# Single replacements in a minibinder against a LuxR-family regulator

The starting design is a helical minibinder of 89 residues. Its target is a LuxR-family regulatory protein from Mycobacteriales, or possibly one domain of it.

Target sequence: MSTTLNHLLHRPHAPRPRITAATAALQAPVARPALIRPTLSAREIEVLLRWLHCDSKSAVAADMYLSLGTVNTHLARIRAKYAQVGRAAPTKAALVARAVQDGLISIDEL

Starting design: SYEDLYLDAAGLFEALFQTANEEDQAAMRAVIELVEGEMKKIIAEPGVSGEEVLSRLAALPVKSETEKKQLKTFIVLMRAAIKDYEDNQ

This is the structural model for those sequences.
Amino acid sequence: MSTTLNHLLHRPHAPRPRITAATAALQAPVARPALIRPTLSAREIEVLLRWLHCDSKSAVAADMYLSLGTVNTHLARIRAKYAQVGRAAPTKAALVARAVQDGLISIDEL
Amino acid sequence: SYEDLYLDAAGLFEALFQTANEEDQAAMRAVIELVEGEMKKIIAEPGVSGEEVLSRLAALPVKSETEKKQLKTFIVLMRAAIKDYEDNQ
């Protein structure tokens, strides 16, 4: 059974995805989370911004004259700091969203 | 699957929605309706590449500059989700 079809068929009682799951979620009552910003070092911010502007960690490493392992170490620390403030960002997509929320980048740059 | 990737990107778009101003929220509602419609088509089609998914989303008929910005926001999230998936293959 495919994961895609299972997701679509396995949500009884909700009109999603039959109607539009994300559309319905955007009409839900607004949560007002406290946005606690992690304390990122200047180097961590530099690595984060380069990562968000690149298609690969190897490109970040080459651009910053770092090893791939060093890039990964910095990204792991950044993710840990976001998790520590309750705003986990386990994927690049999640880091994009967090950086936009925190004003570190504008979506127009990406 | 593109459905899983769409749901990930949509969840992040929803998170951005909750802290957006009213004008951006209205644009985001309009954008997600268009995106959902196109994604339903894509999910039903075999063999659609990630590049084609992003291209089809970029062609969606948004009306305002605010909607164009929010469509780009979704596309950036989707591109990152597709890339994360491809890197883990």
């Amino acid at each position: 059974m495919s994961t895609t079809l299972n997701h679509l068929l396995h949500r009884p009682h909700a009109p999603r995805p039959r109607i539009t799951a994300a559309t319905a979620a955007l009409q839900a009552p607004v949560a007002r989370p406290a946005l606690i910003r992690p304390t990122l070092s200047a180097r961590e911010i530099e690595v984060l911004l380069r990562w968000l502007h690149c298609d690969s960690k190897s490109a970040v490493a080459a651009d910053m004259y770092l090893s791939l392992g060093t890039v990964n170490t910095h990204l792991a620390r950044i993710r840990a700091k976001y998790a520590q403030v309750g705003r986990a960002a386990p994927t690049k997509a999640a880091l994009v969203a967090r950086a936009v929320q925190d004003g570190l980048i504008s979506i127009d740059e990406l | 699957s593109y459905e899983d990737l769409y749901l990930d990107a949509a969840g992040l778009f929803e998170a951005l929605f909750q802290t957006a101003n009213e004008e951006d929220q209205a644009a985001m509602r309009a954008v997600i309706e268009l995106v959902e419609g196109e994604m339903k088509k894509i999910i039903a089609e075999p063999g659609v590449s990630g590049e084609e998914v992003l291209s089809r989303l970029a062609a969606l008929p948004v009306k305002s500059e605010t909607e164009k910005k929010q469509l780009k926001t979704f596309i950036v999230l989707m591109r990152a989700a597709i890339k994360d998936y491809e890197d883990n293959q």

Binder helix 1 spans two target patches: F13, E14 and F17 gather around target L26, while L12 and L16 lie along the target helix running through A93, A97 and Q101. Helix 2 covers target T20, A22, T23 and L26, and helix 4 rests on target residues including K92, V96, I107 and L110.

Every structure and binding effect described here is computed, not measured. Each round makes a replacement in the current lead, the best design up to that point.

## 1. A15I

Q: What happens when A15I puts a larger, branched side chain in binder helix 1?

A: It is predicted to improve binding, and the variant becomes the current lead. The backbone at position 15 keeps its hydrogen bond to target Q101, and binder T19 now bonds to Q101 too. Isoleucine may help settle this end of the helix against the target.

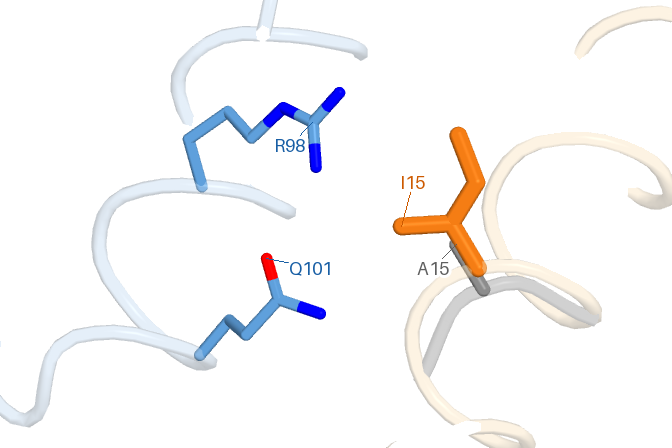
A15I beside target R98 and Q101, with the old side chain in gray, the new one in orange and target residues in blue. Only one of the repeated predictions is pictured each time, with dashes for its possible hydrogen bonds; the description keeps to bonds found in a majority of the models.

## 2. L7M

Q: How does L7M, early in helix 1, fare?

A: The replacement is predicted to be neutral and is not kept. Leucine only grazes target R18 and I19, whereas the longer, more flexible methionine lies against them. The closer contact brings no evident advantage.

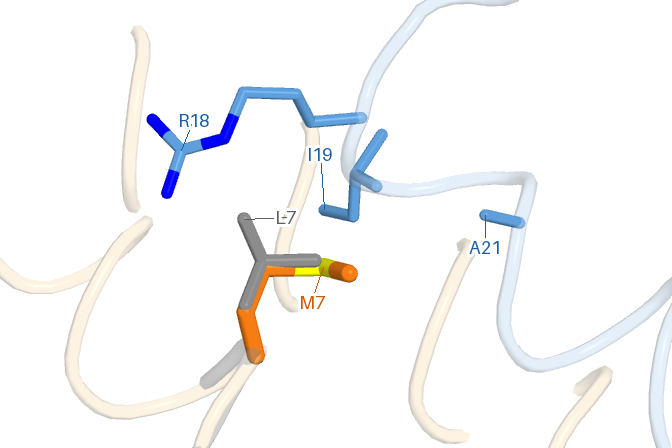
L7M with target R18, I19 and A21.

## 3. L16S

Q: What follows from L16S, which makes a helix 1 side chain small and polar?

A: The modelled interaction gets much weaker, so leucine stays. Binder L16 rests on target A97 and Q101, but with serine the binder cannot be placed reliably on the target. This suggests that leucine is a hydrophobic anchor.

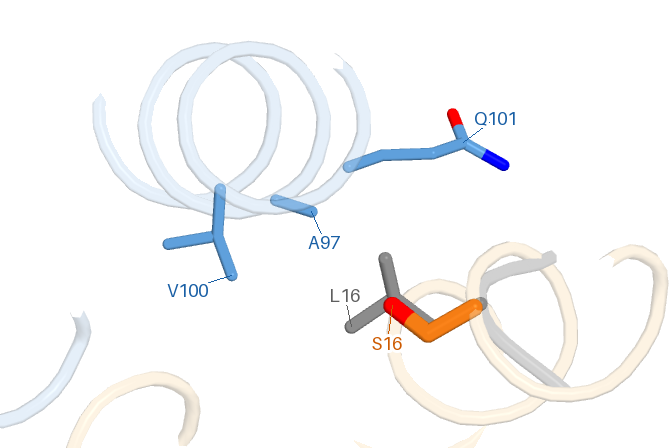
L16S with target A97, V100 and Q101.

## 4. T73Y

Q: What does T73Y do in helix 4?

A: It is predicted to impair binding severely and is dropped. Threonine contacts target I107, and tyrosine also reaches target V100, as does binder L16 in this variant. However, binder K72 loses its hydrogen bond to the backbone of target L110. The ring may be too bulky for helix 4 to sit as before.

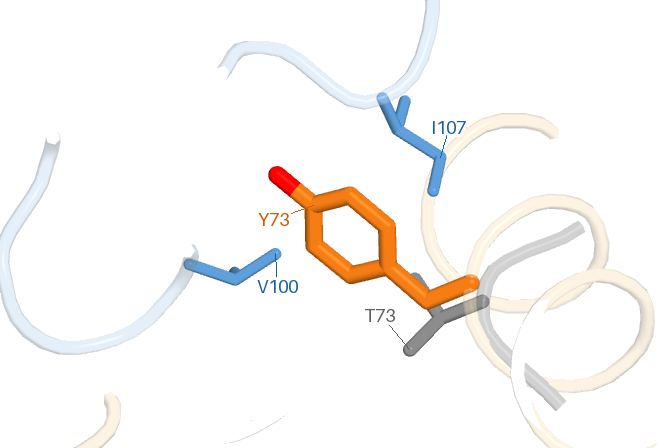
T73Y next to target V100 and I107.

## 5. F17W

Q: Does enlarging a helix 1 ring through F17W matter?

A: Predicted binding is about the same, and the current lead stands. Phenylalanine touches target L26, while tryptophan spans both L26 and the target's loop residue V30. The extra nonpolar surface seems to be accommodated without adding much.

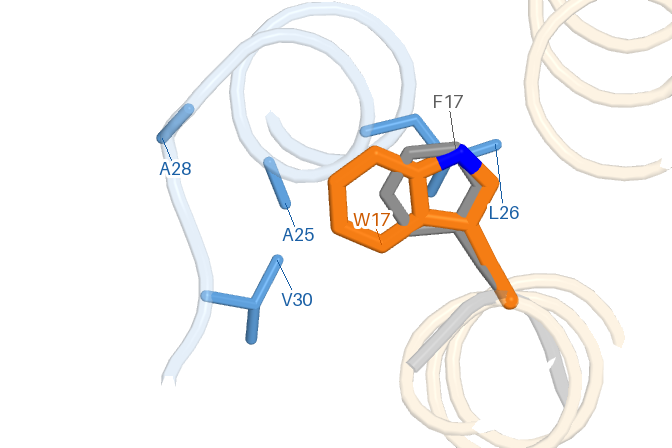
F17W with target A25, L26, A28 and V30.

## 6. T19V

Q: What if T19V exchanges a hydroxyl for a methyl group at the end of helix 1?

A: This variant is expected to be a weaker binder, so threonine is retained. Valine keeps the contact with target L35 and also rests on target P33 and Q101, but it cannot make threonine's hydrogen bond to Q101. Elsewhere, binder E3 gains a salt bridge to target R18, and binder Y6 loses its hydrogen bond to the backbone of target I19. Since the two side chains have similar shapes, the missing hydroxyl is the likely cause.

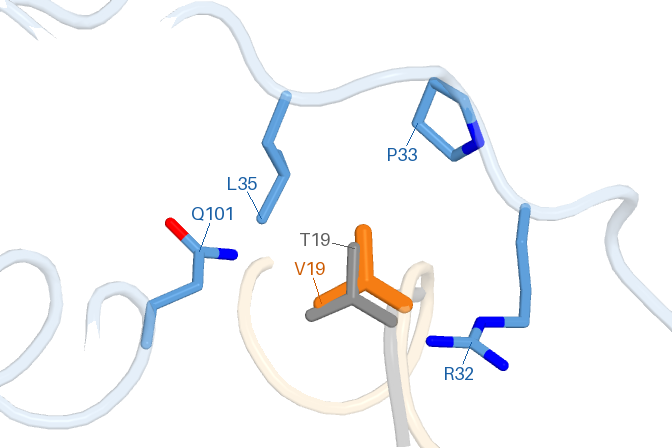
T19V among target R32, P33, L35 and Q101.

## 7. F17N

Q: How does the design respond to F17N, a small amide in place of the helix 1 ring?

A: The modelled interaction holds steady, and the replacement is not adopted. Asparagine still meets target L26. Binder Y6 and R29 pick up contacts with target A22 and Q27 respectively, while Y6 loses its bond to target I19 and binder E14 leaves target A25 and L26. A ring appears dispensable here.

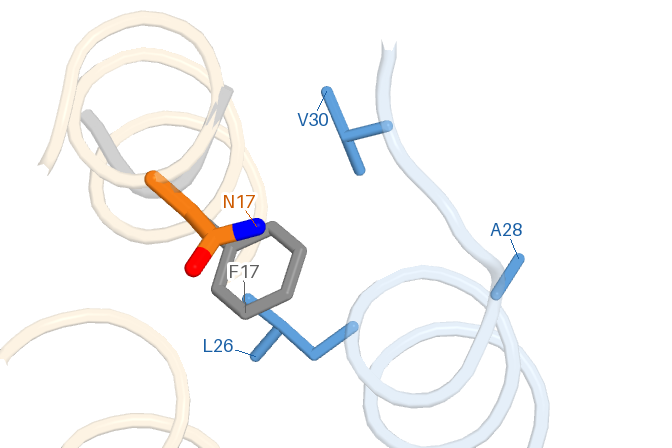
F17N with target L26, A28 and V30.

## 8. L77I

Q: What comes of L77I, which moves a side-chain branch in helix 4?

A: Little changes in predicted binding, so leucine remains. It sits against target V96 and A97, whereas isoleucine only brushes those residues and A93. Binder A80 gains contact with target K92, but binder Y6 and D84 lose their hydrogen bonds to the target backbone at I19 and A93. Looser packing here seems tolerable.

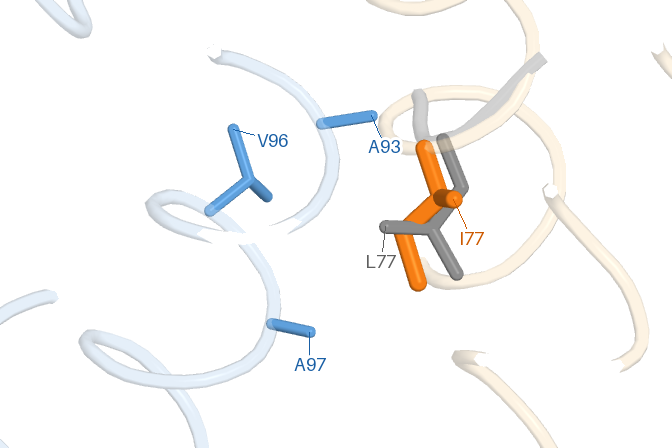
L77I facing target A93, V96 and A97.

## 9. F13Y

Q: What is the effect of F13Y, adding a hydroxyl to a helix 1 ring?

A: It is predicted to be neutral and is not carried forward. Either ring lies against target L26, which suggests that the shared aromatic surface supplies the contact and the hydroxyl adds little.

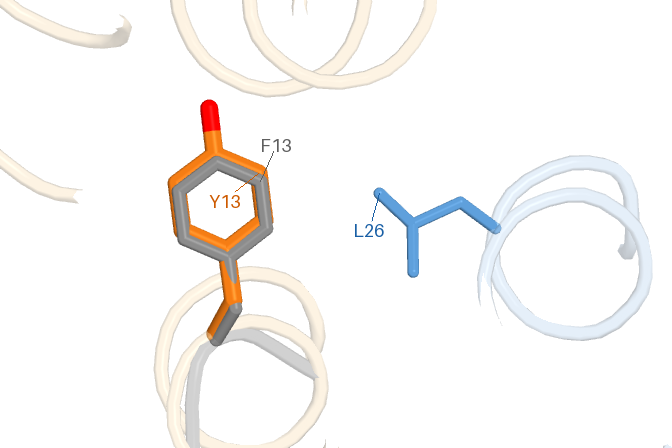
F13Y beside target L26.

## 10. N21W

Q: How does N21W, in the loop after helix 1, turn out?

A: By the model, this variant is far less likely to bind, and it is set aside. Asparagine makes only glancing contact with target R32, while tryptophan presses on target A28 and R32. The binder shifts as a whole: its Y6 loses both packing and hydrogen bonding with target I19, and its F13 leaves target L26. Fitting the large ring appears to cost contacts elsewhere.

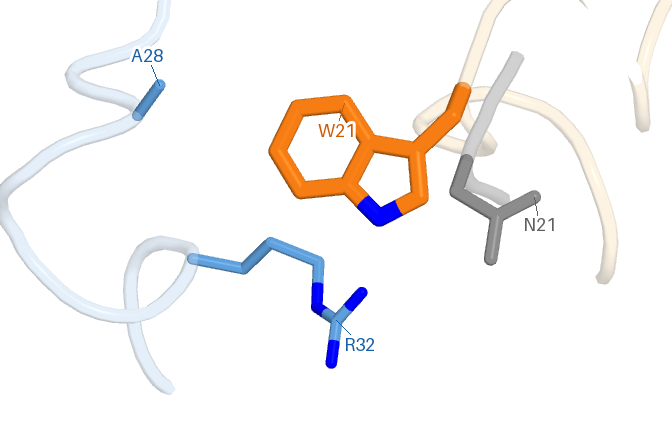
N21W with target A28 and R32, the old binder superimposed on the new pose.

## 11. N21Y

Q: And N21Y, at the same loop position?

A: It is predicted to be strongly deleterious, so asparagine stays. The light touch on target R32 gives way to no consistent target contact. Binder T19 loses its hydrogen bond to target Q101, and binder I32 and K40 part from target A22 and I19 respectively. Taken with tryptophan, this suggests that a large aromatic residue disturbs the loop and the helices it joins.

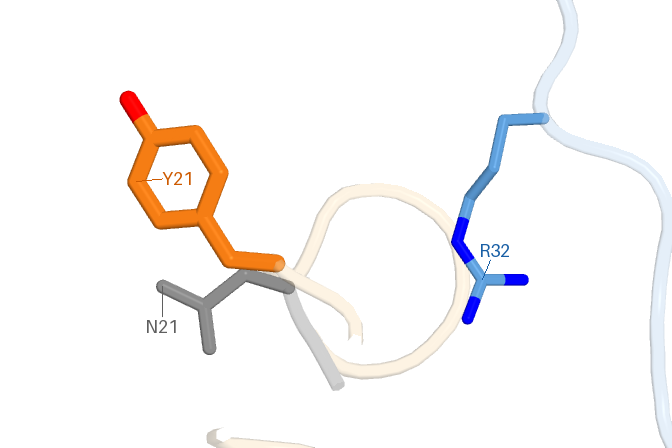
N21Y with target R32.

## 12. E14D

Q: What happens when E14D shortens an acidic side chain in helix 1?

A: The variant is expected to bind about as well, leaving the current lead in place. Glutamate reaches target A25 and L26, aspartate only L26. Binder Y6 trades its bond to target I19 for contact with target A22, while binder R29 and I32 lose touch with target L26 and A22 respectively. This patch seems to allow some rearrangement.

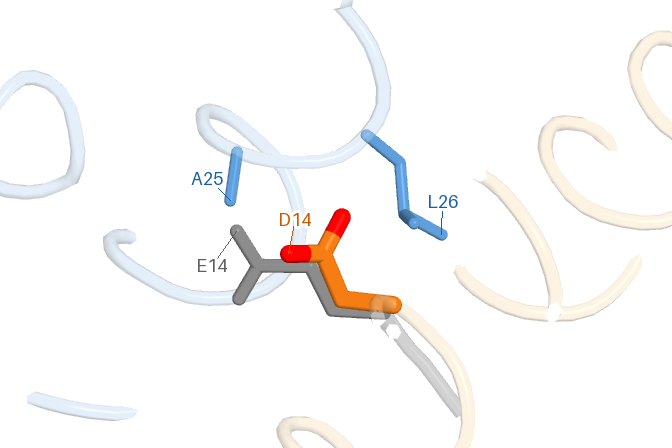
E14D alongside target A25 and L26.

## 13. E33K

Q: Does the charge reversal E33K in helix 2 make a difference?

A: No real change in binding is predicted, and glutamate is kept. It skims target T23 and Q27, while lysine rests more fully on T23. Both target residues are uncharged, which may explain why either charge serves.

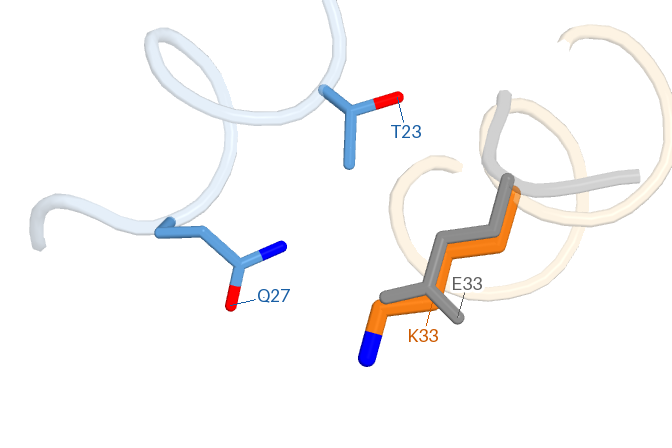
E33K with target T23 and Q27.

## 14. L12A

Q: What results when L12A trims a helix 1 side chain to a methyl group?

A: The modelled interaction gets much stronger, and this variant, which also carries A15I, becomes the current lead. Leucine contacts target A93, A94 and A97, alanine only A93. Binder I15 now meets target A94, and binder D8 both touches and hydrogen-bonds to target T91. In exchange, binder K72 and D84 lose hydrogen bonds to the target backbone at L110 and A93, and binder L77 leaves target A97. A plausible reading is that leucine props the helices apart, while alanine lets its neighbours approach this alanine-rich surface.

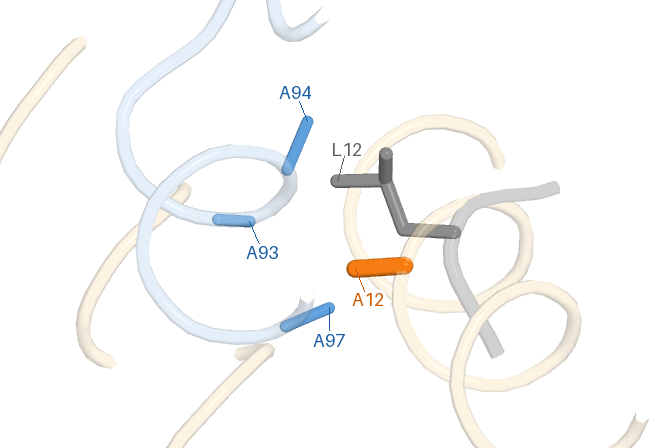
L12A opposite target A93, A94 and A97.

## 15. D84E

Q: How does D84E, a longer acid in helix 4, compare?

A: It is predicted to be neutral, so aspartate remains. Both acids lie against target K92 and hydrogen-bond to its backbone. Glutamate adds a salt bridge to the target's R79, whose value may be offset by the cost of desolvating and ordering the side chains.

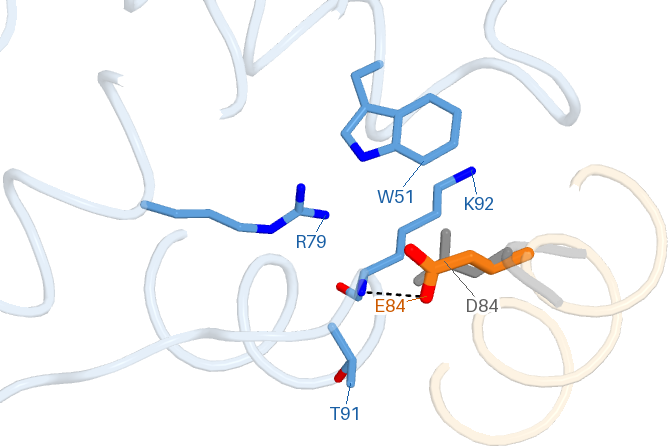
D84E with target W51, R79, T91 and K92.

## 16. V76A

Q: What does shrinking a helix 4 side chain with V76A do?

A: By the model, the variant is about as likely to bind, and valine is retained. Valine touches target I107 and L110, while alanine reaches only I107. The contact with L110 apparently contributes little.

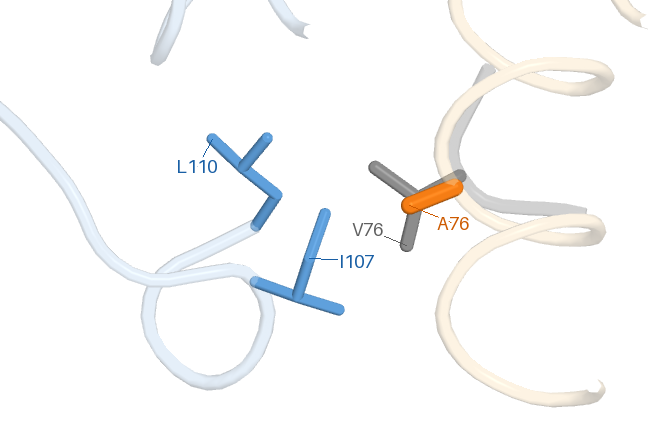
V76A near target I107 and L110.

## 17. F17M

Q: What if F17M puts a flexible nonpolar chain in helix 1?

A: Predicted binding stays level, and the current lead is unchanged. Methionine covers target L26 and V30, as phenylalanine does in this design. Binder E3, Y6 and L7 gain interactions with target R18, T23 and A22 respectively, while binder T19, R29 and E33 lose interactions with target Q101, L26 and T23. These gains may balance the losses, even that of the T19 hydrogen bond.

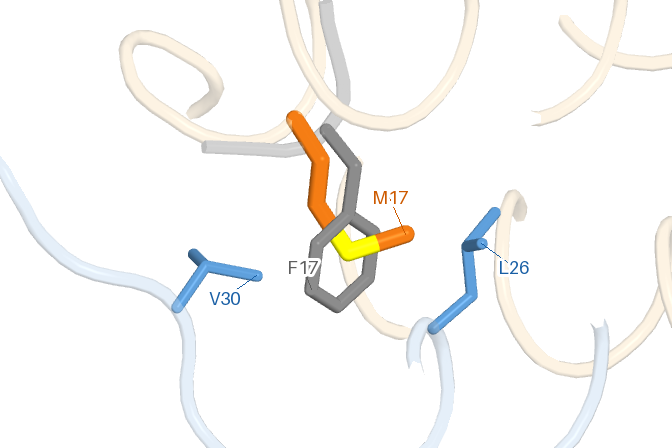
F17M beside target L26 and V30.

## 18. D8S

Q: What follows when D8S removes a charge from helix 1?

A: The replacement is predicted to be neutral and is not kept. Serine preserves the hydrogen bond to target T91 but not aspartate's packing against it, and binder A80 loses contact with target K92. A small hydrogen-bonding group seems sufficient here.

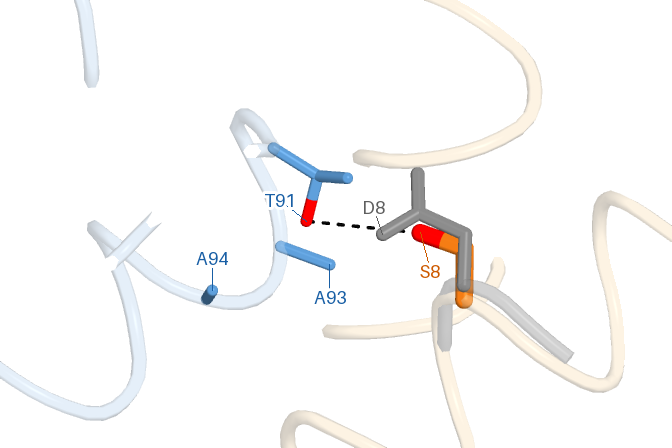
D8S with target T91, A93 and A94.

## The final design and what the target favors

The best design of the series is L12A/A15I. It is expected to be a much stronger binder than the starting design, and its interface is modelled with confidence.

Final design: SYEDLYLDAAGAFEILFQTANEEDQAAMRAVIELVEGEMKKIIAEPGVSGEEVLSRLAALPVKSETEKKQLKTFIVLMRAAIKDYEDNQ

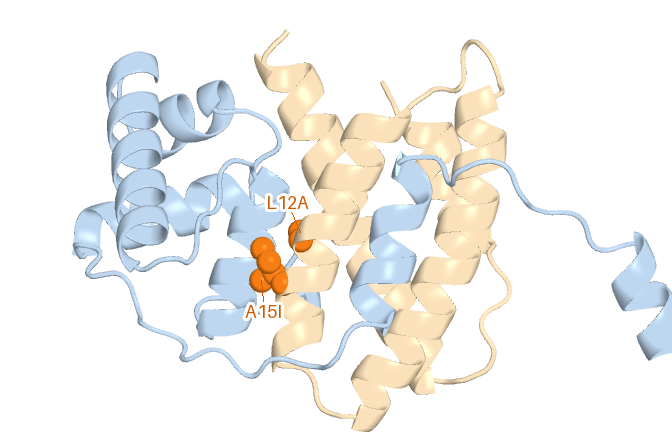
The whole final complex, with the target in pale blue, the binder in pale orange and the side chains of L12A/A15I as orange spheres.

The predictions favor a close fit between binder helix 1 and the target helix from A93 to Q101. On the binder, that means a small alanine at 12, a larger hydrophobic isoleucine at 15, leucine at 16, and threonine at 19, whose hydroxyl can reach target Q101. Position 8 can hydrogen-bond to target T91 with either aspartate or serine.

Around this core, binder F13, F17 and I32 cover target L26, while binder T73, V76 and L77 cover the nonpolar patch of target V96, I107 and L110. Binder position 17 accepts aromatic, aliphatic and amide side chains, and the replacements tried at 7, 13, 14, 33, 76, 77 and 84 leave predicted binding about the same.

The predictions disfavor serine at binder position 16, valine at 19, large aromatics at 21 and tyrosine at 73. They reward side chains sized to let their neighbours sit well, since extra contact at one position often brings no predicted gain.